User: What surface does this 77-residue minibinder cover on its target, a deacetylase PdaC domain-containing protein from Flammeovirgaceae?

Target: MKLFSLLYFVVVLFNPFSGSSPTLPENNISIIKRGFNKNYPQLSYQLNISYPEILDENHEKHYELNLAVQKIMSAAITDFQGKLQKKGNASNFGYSYLNLDYNICRQYHGVLSVKFEKRTFYSGSGLKNPIDLSKTINYDVSRNRFIYIGDLFKPEVDYSKDLINYINSKYGCKFESPAVLNNFCIESTDLVIIIDDSEKNQNNKNVCENEIRIPWIDIEDILDEDNVGYKFLKGIKK

Starting binder: MTQEQQAQLYAQLLIKFMETDESADEVITEVLEENGYSDEFVEAVLEELEKRGFDEDNEFETADKLAKIVDELLKKQ

Predicted structure:
């Protein structure tokens, strides 16, 4: 980002197009991979955390996004510690662990979409280990607002019914609750609904993929053109 | 503080204690200053933590105590 900022400064100083100003400034963010490892040998567990530190155009910490990341990390750590205490695991069964990592689903045209992947292992617990759960952050950088699933769709459309029907029909899933739609990634060509293990184990009747890919082109008629939705279509049609 | 604000402060303290090798005083000062608290208030928090004591090796307990101290001192103002 500093090199981009330096190049922009040089271009601005010698810009032959000084009489023509852009009307739509791009909001750039940068992401630095940060992390830490903590080992608690007396308690026989460890934490392995990787997370995105998000910087704004001025190379300062983005307040809202970094708070959301901190909330995800704190919840993962405290939930893990709480379950260790509740299970009463003995240290002589080996180490328990929490691994938290992330992937960038999209960082383009003022949209940031990030998937956090939490993997926990509870040694000596009798649980089906490892346990995988995902959380997501979706953010409209240019408007400085979080993106929720309903924000993608026209307000007059019952998007949850349409999406659940699509998922069940195309993937053979048997979802009835719209709550399954709350955990999603925004990718270049697809809306990706993320199904964690708790959703799949609810009744053994939902033999379904962990990630459901819904191409934007398949749902473009219900996307809200006047909000976030049209930003995803630009890349598809070219 | 609201419950959400107290939880946010706890998370900030917990992550900072785990991530850095800085002393407890440095961590507490940095986090509280980032949240806009005055130097006088920071000193009051540090004094109260010293009175109650804390385990430097227990980030969970220390962060919890600090969040509670901040909430209590704000209510006395």
């Amino acid at each position: 980002m500093k090199l981009f900022s330096l190049l922009y400064f040089v271009v601005v100083l010698f810009n032959p197009f000084s009489g023509s100003s852009p009307t739509l400034p791009e909001n750039n963010i940068s992401i630095i991979k940060r992390g830490f490892n903590k080992n608690y040998p007396q308690l026989s567990y460890q934490l392995n955390i990787s997370y995105p530190e998000i910087l704004d155009e001025n190379h300062e910490k983005h307040y809202e996004l970094n708070l959301a990341v901190q909330k995800i990390m704190s919840a993962a750590i405290t939930d893990f510690q709480g379950k260790l205490q509740k299970k009463g695991n003995a240290s002589n069964f080996g180490y328990s662990y929490l691994n938290l990592d992330y992937n960038i689903c999209r960082q383009y045209h003022g949209v940031l979409s990030v998937k956090f992947e939490k993997r926990t292992f509870y040694s000596g617990s009798g649980l089906k280990n490892p346990i995988d759960l995902s959380k997501t952050i979706n953010y409209d950088v240019s408007r400085n607002r979080f993106i929720y699933i309903g924000d993608l769709f026209k307000p007059e459309v019952d998007y949850s019914k349409d999406l659940i029907n699509y998922i069940n029909s195309k993937y053979g899933c048997k979802f009835e609750s719209p709550a399954v739609l709350n955990n999603f990634c925004i990718e270049s060509t697809d809306l990706v609904i993320i199904i964690d293990d708790s959703e799949k184990n609810q009744n053994n009747k939902n033999v379904c993929e962990n990630e459901i890919r819904i191409p934007w082109i398949d749902i473009e008629d219900i996307l809200d053109e006047d909000n976030v939705g049209y930003k995803f279509l630009k890349g598809i049609k070219k | 503080m609201t419950q959400e604000q107290q939880a946010q402060l706890y998370a900030q303290l917990l992550i900072k204690f785990m991530e850095t090798d800085e002393s407890a005083d440095e961590v507490i000062t940095e986090v509280l200053e980032e949240n806009g608290y005055s130097d006088e208030f920071v000193e009051a928090v540090l004094e109260e933590l010293e009175k109650r004591g804390f385990d430097e090796d227990n980030e969970f307990e220390t962060a919890d105590k600090l969040a509670k101290i901040v909430d209590e001192l704000l209510k006395k103002q």

Expert: It covers a helical face running from Tyr63 to Gln81 and neighbouring strands bearing Phe36, Lys38, Tyr40, Leu47 and Tyr51. All structures and binding outcomes here are computed, not measured.

User: The starting binder is our template. Its Met18, in helix 1, rests against the target's Phe36, Lys38, Leu47 and Ile77. What would you expect from M18N?

Expert: Expect much weaker binding, with no reliable pose predicted. Short, polar asparagine probably cannot fill this largely greasy patch.

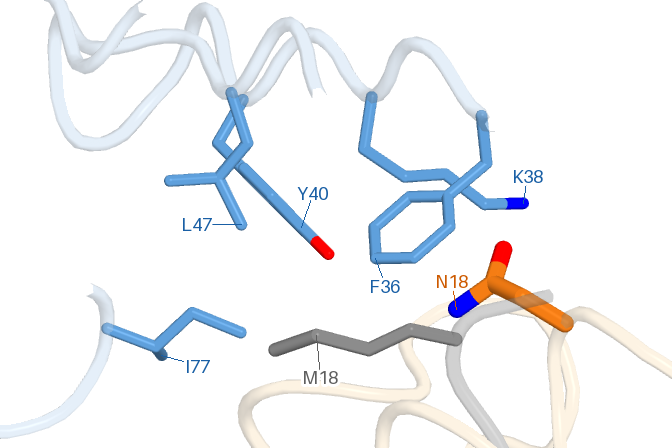
M18N beside target Phe36, Lys38, Leu47 and Ile77, with the old side chain gray, the new one orange and target residues blue. In every panel, a dashed line is a polar contact in that particular model; only those that persist from model to model count as bonds in the text.

User: Binder Glu59, in helix 4, forms a salt bridge with the target's Lys38 and a hydrogen bond with Tyr40. Summarise the consequence of E59A.

Expert: Sharply reduced predicted binding, and no convincing placement on the target. Alanine can make neither bond, which likely removes an anchor.

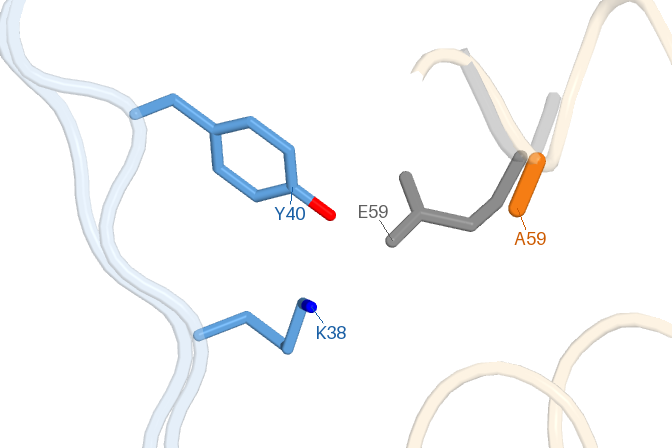
E59A laid onto the template's pose, near target Lys38 and Tyr40.

User: Binder Gln12 only grazes the target's Leu67 and Gln70. Is Q12N expected to increase affinity?

Expert: No, little change is expected. Asn12 meets Gln70 through packing and a backbone hydrogen bond, while binder Lys16 comes near the target's Lys61. That repulsion may offset any gain.

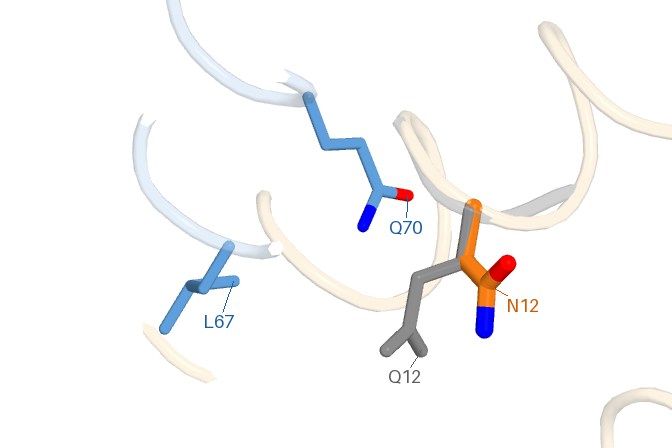
Q12N beside target Leu67 and Gln70.

User: Binder Ile15 sits against the target's Phe36 and Met73. Does I15Y improve on the template?

Expert: No, predicted binding declines steeply, and the pose becomes uncertain. Tyrosine's large, hydroxyl-tipped ring probably fits poorly in a nonpolar space suited to isoleucine.

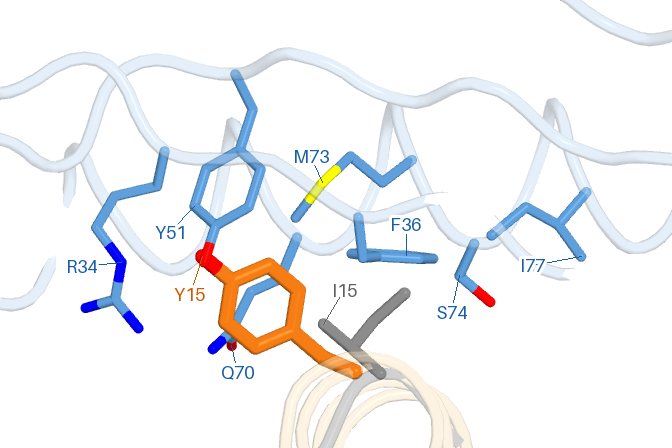
I15Y laid onto the template's pose, near target Phe36, Tyr51, Met73 and Ile77.

User: Binder Gln8 leans on the target's Leu67. What would you expect from Q8W?

Expert: Expect weaker binding. Trp8 reaches the target's Leu67, Gln70 and Lys71, but the binder shifts and its Glu4 loses a salt bridge to Lys71. The bulky ring may add contact at the expense of overall fit.

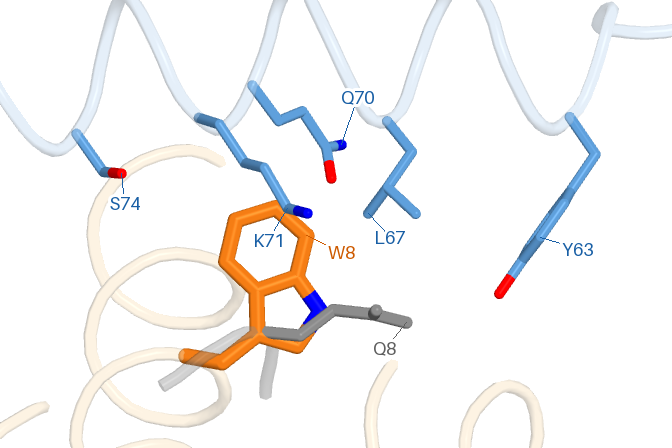
Q8W beside target Leu67, Gln70 and Lys71.

User: Binder Phe60 lies against the target's Ile77, Thr78 and Gln81. Summarise the effect of F60Y.

Expert: Greatly reduced binding is predicted. Tyr60 keeps those partners, but the pose moves and binder Met18 leaves the target's Lys38. The added hydroxyl may be hard to accommodate here.

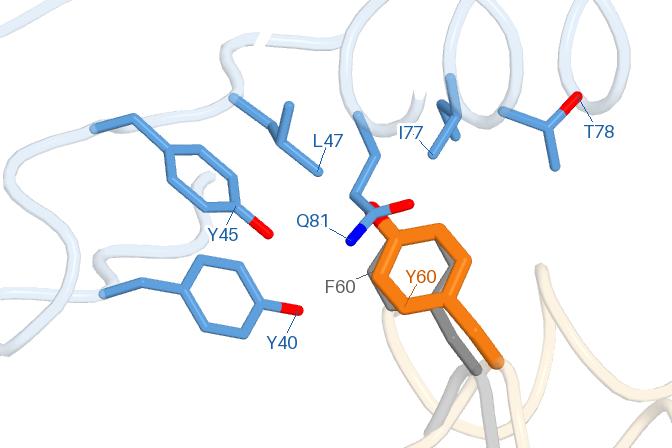
F60Y beside target Ile77, Thr78 and Gln81.

User: Binder Glu19 forms a salt bridge with the target's Arg34, touches Phe36 and Tyr51, and hydrogen-bonds to Tyr51. Is E19Q expected to raise affinity?

Expert: No, a decrease is expected. Gln19 keeps the Phe36 contact and the hydrogen bond, but loses the salt bridge and the packing against Tyr51. It may take up glutamate's space without the compensating charge attraction.

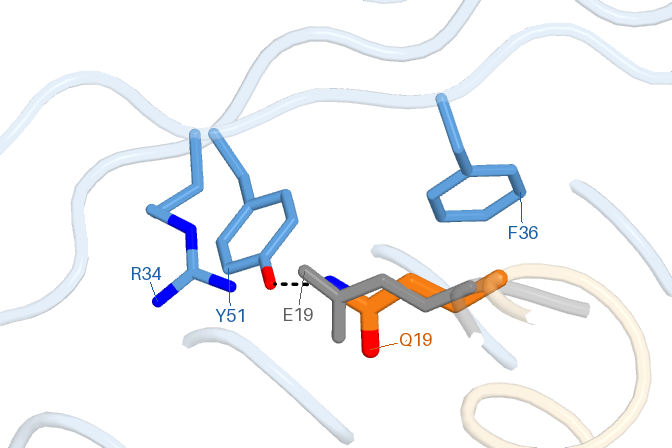
E19Q beside target Arg34, Phe36 and Tyr51.

User: Binder Ala11 just brushes the target's Gln70 and Ser74. Does A11T bind better than the template?

Expert: No, modelled binding falls sharply. Thr11 touches and hydrogen-bonds to Ser74, but binder Tyr10 loses its packing on the target's Thr78. A branched side chain probably crowds this close approach between helices.

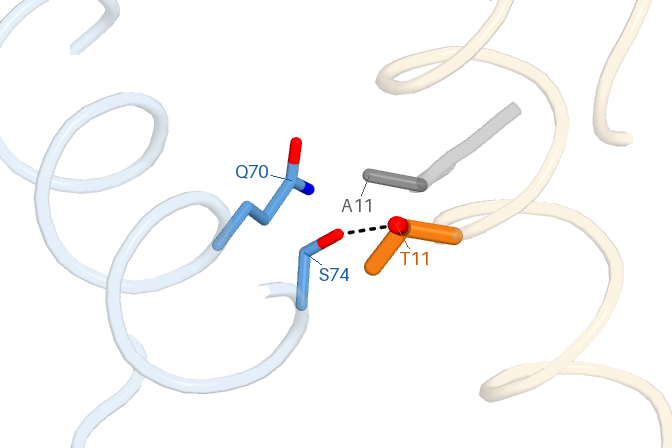
A11T beside target Gln70 and Ser74.

User: Binder Leu14 lightly touches the target's Ser74, Ile77 and Thr78. What would you expect from L14E?

Expert: Expect far weaker binding, without a dependable pose. The mutation likely buries a negative charge with no positive partner, so even a light contact can restrict what fits.

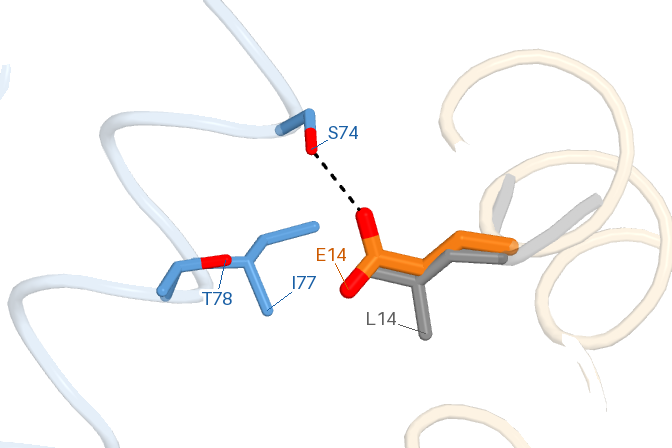
L14E near target Ser74, Ile77 and Thr78.

User: Back to binder Glu59, which bonds to the target's Lys38 and Tyr40. Summarise the result of E59N.

Expert: Reduced predicted binding. Asn59 hardly reaches Tyr40, and binder Asp21 pairs with Lys38 instead. Binder Tyr10 and Met18 trade packing for hydrogen bonds to the target's Thr78 and Lys38, respectively. Together with E59A, this suggests that glutamate's reach and charge are hard to replace.

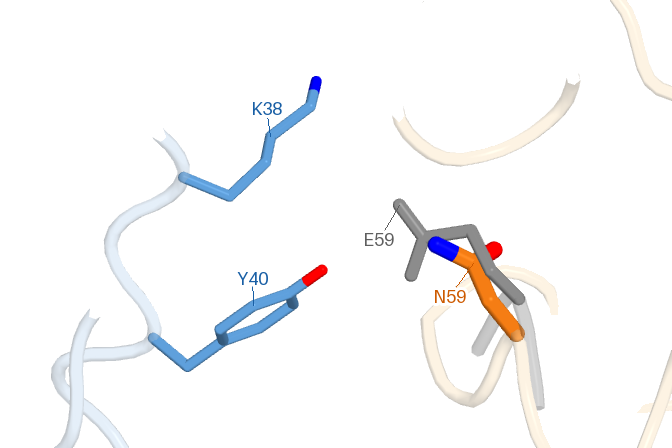
E59N beside target Lys38 and Tyr40.

User: The template's Glu19 contacts the target's Arg34, Phe36 and Tyr51. Is E19A expected to increase affinity?

Expert: Yes, an increase is expected, and this design becomes the template. Ala19 touches only Phe36, and binder Glu4 loses its salt bridge to the target's Lys71. However, binder Gln12, Leu14 and Ile15 gain packing on the target's Leu67, Ser74 and Gln70, respectively. Small, helix-friendly alanine may let helix 1 settle more snugly, which the longer glutamine would not allow.

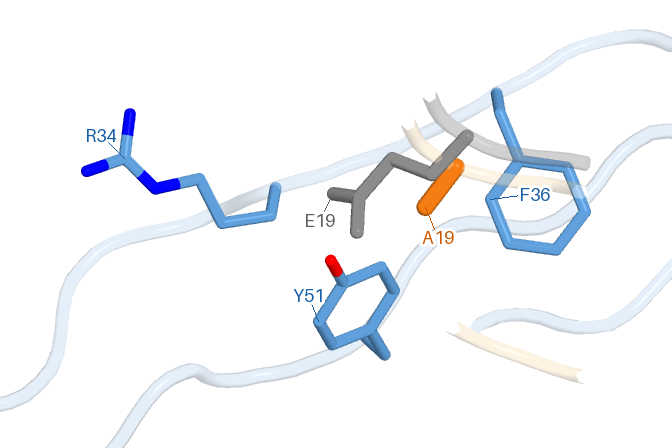
E19A beside target Arg34, Phe36 and Tyr51.

User: In this template, Gln8 touches the target's Leu67 and Lys71. Does adding Q8D improve binding?

Expert: Yes, predicted binding improves greatly, and the template now carries both E19A and Q8D. Asp8 keeps both contacts and adds a salt bridge to Lys71. It probably supplies the charge partner that lysine has lost, without tryptophan's bulk.

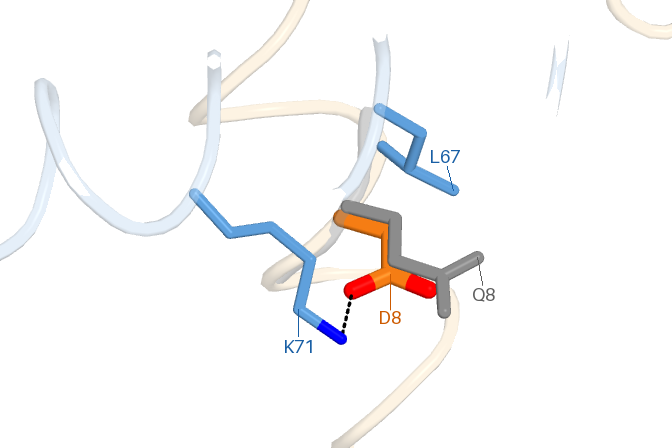
Q8D beside target Leu67 and Lys71.

User: Binder Met18 still spans the target's Phe36, Lys38, Leu47 and Ile77. What would you expect from M18V?

Expert: Expect weaker binding. Val18 reaches only Phe36, and binder Tyr10 swaps packing for a hydrogen bond at the target's Thr78. Valine is nonpolar but short, so this patch seems to need length as well.

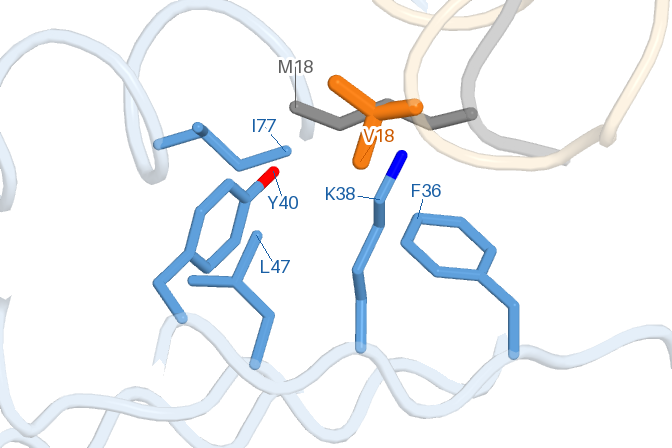
M18V near target Phe36, Lys38, Leu47 and Ile77.

User: The template's Phe60 now rests on the target's Ile77 and Gln81. Summarise what F60M does.

Expert: Essentially unaltered binding is predicted, so the template stays. Met60 touches the target's Thr78 and Gln81, while binder Met18 loses contact with Lys38. A flexible nonpolar chain apparently serves about as well as the ring.

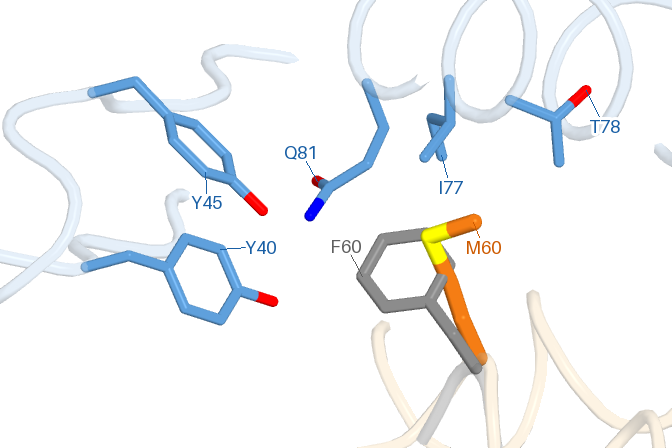
F60M beside target Ile77, Thr78 and Gln81.

User: Binder Glu26, in helix 2, has no lasting contact with the target. Is E26A expected to increase affinity?

Expert: No, it is expected to stay about the same. Ala26 makes no lasting contact either, which probably explains the indifference.

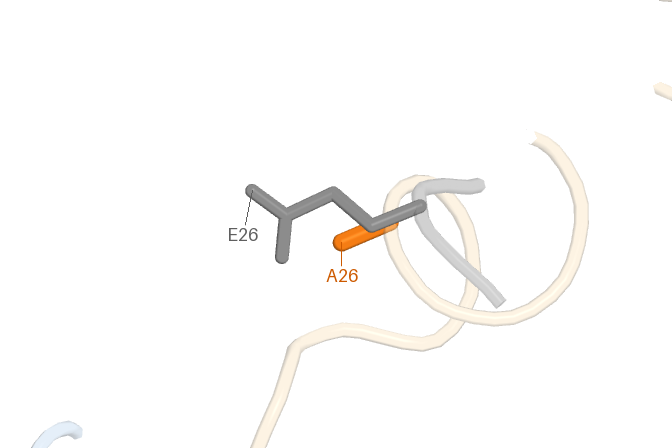
E26A, with no target residue close enough to draw.

User: Which design is best overall?

Expert: The one carrying Q8D and E19A. It is predicted to bind far better than the starting binder, with a confidently modelled interface.

Final binder: MTQEQQADLYAQLLIKFMATDESADEVITEVLEENGYSDEFVEAVLEELEKRGFDEDNEFETADKLAKIVDELLKKQ

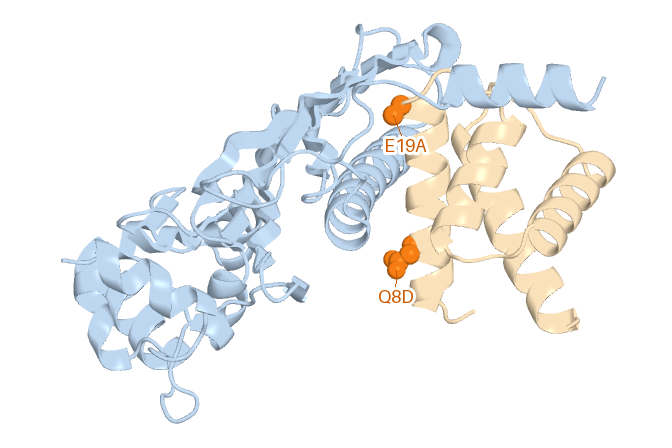
The final complex, with the target pale blue, the binder pale orange and the changed side chains as orange spheres.

User: What does this target want from a binder?

Expert: The predictions favor a close-fitting nonpolar centre on binder helix 1. That means long Met18 across the target's Phe36, Lys38, Leu47 and Ile77, Ile15 against its Gln70, Met73 and Ser74, and Leu14 by its Ser74, with small alanines at binder positions 11 and 19. On helix 4, position 60 suits phenylalanine or methionine near the target's Gln81. Two acidic residues flank this centre, with binder Asp8 pairing with the target's Lys71 and binder Glu59 with its Lys38. Binder positions 12 and 26 tolerate the mutations tried.

On the binder, the predictions argue against bulky rings at 8 and 15, threonine at 11, a negative charge at 14, short side chains at 18, glutamine at 19, loss of glutamate at 59 and tyrosine at 60. An extra hydrogen bond or contact appears to count for little when it disturbs the surrounding fit.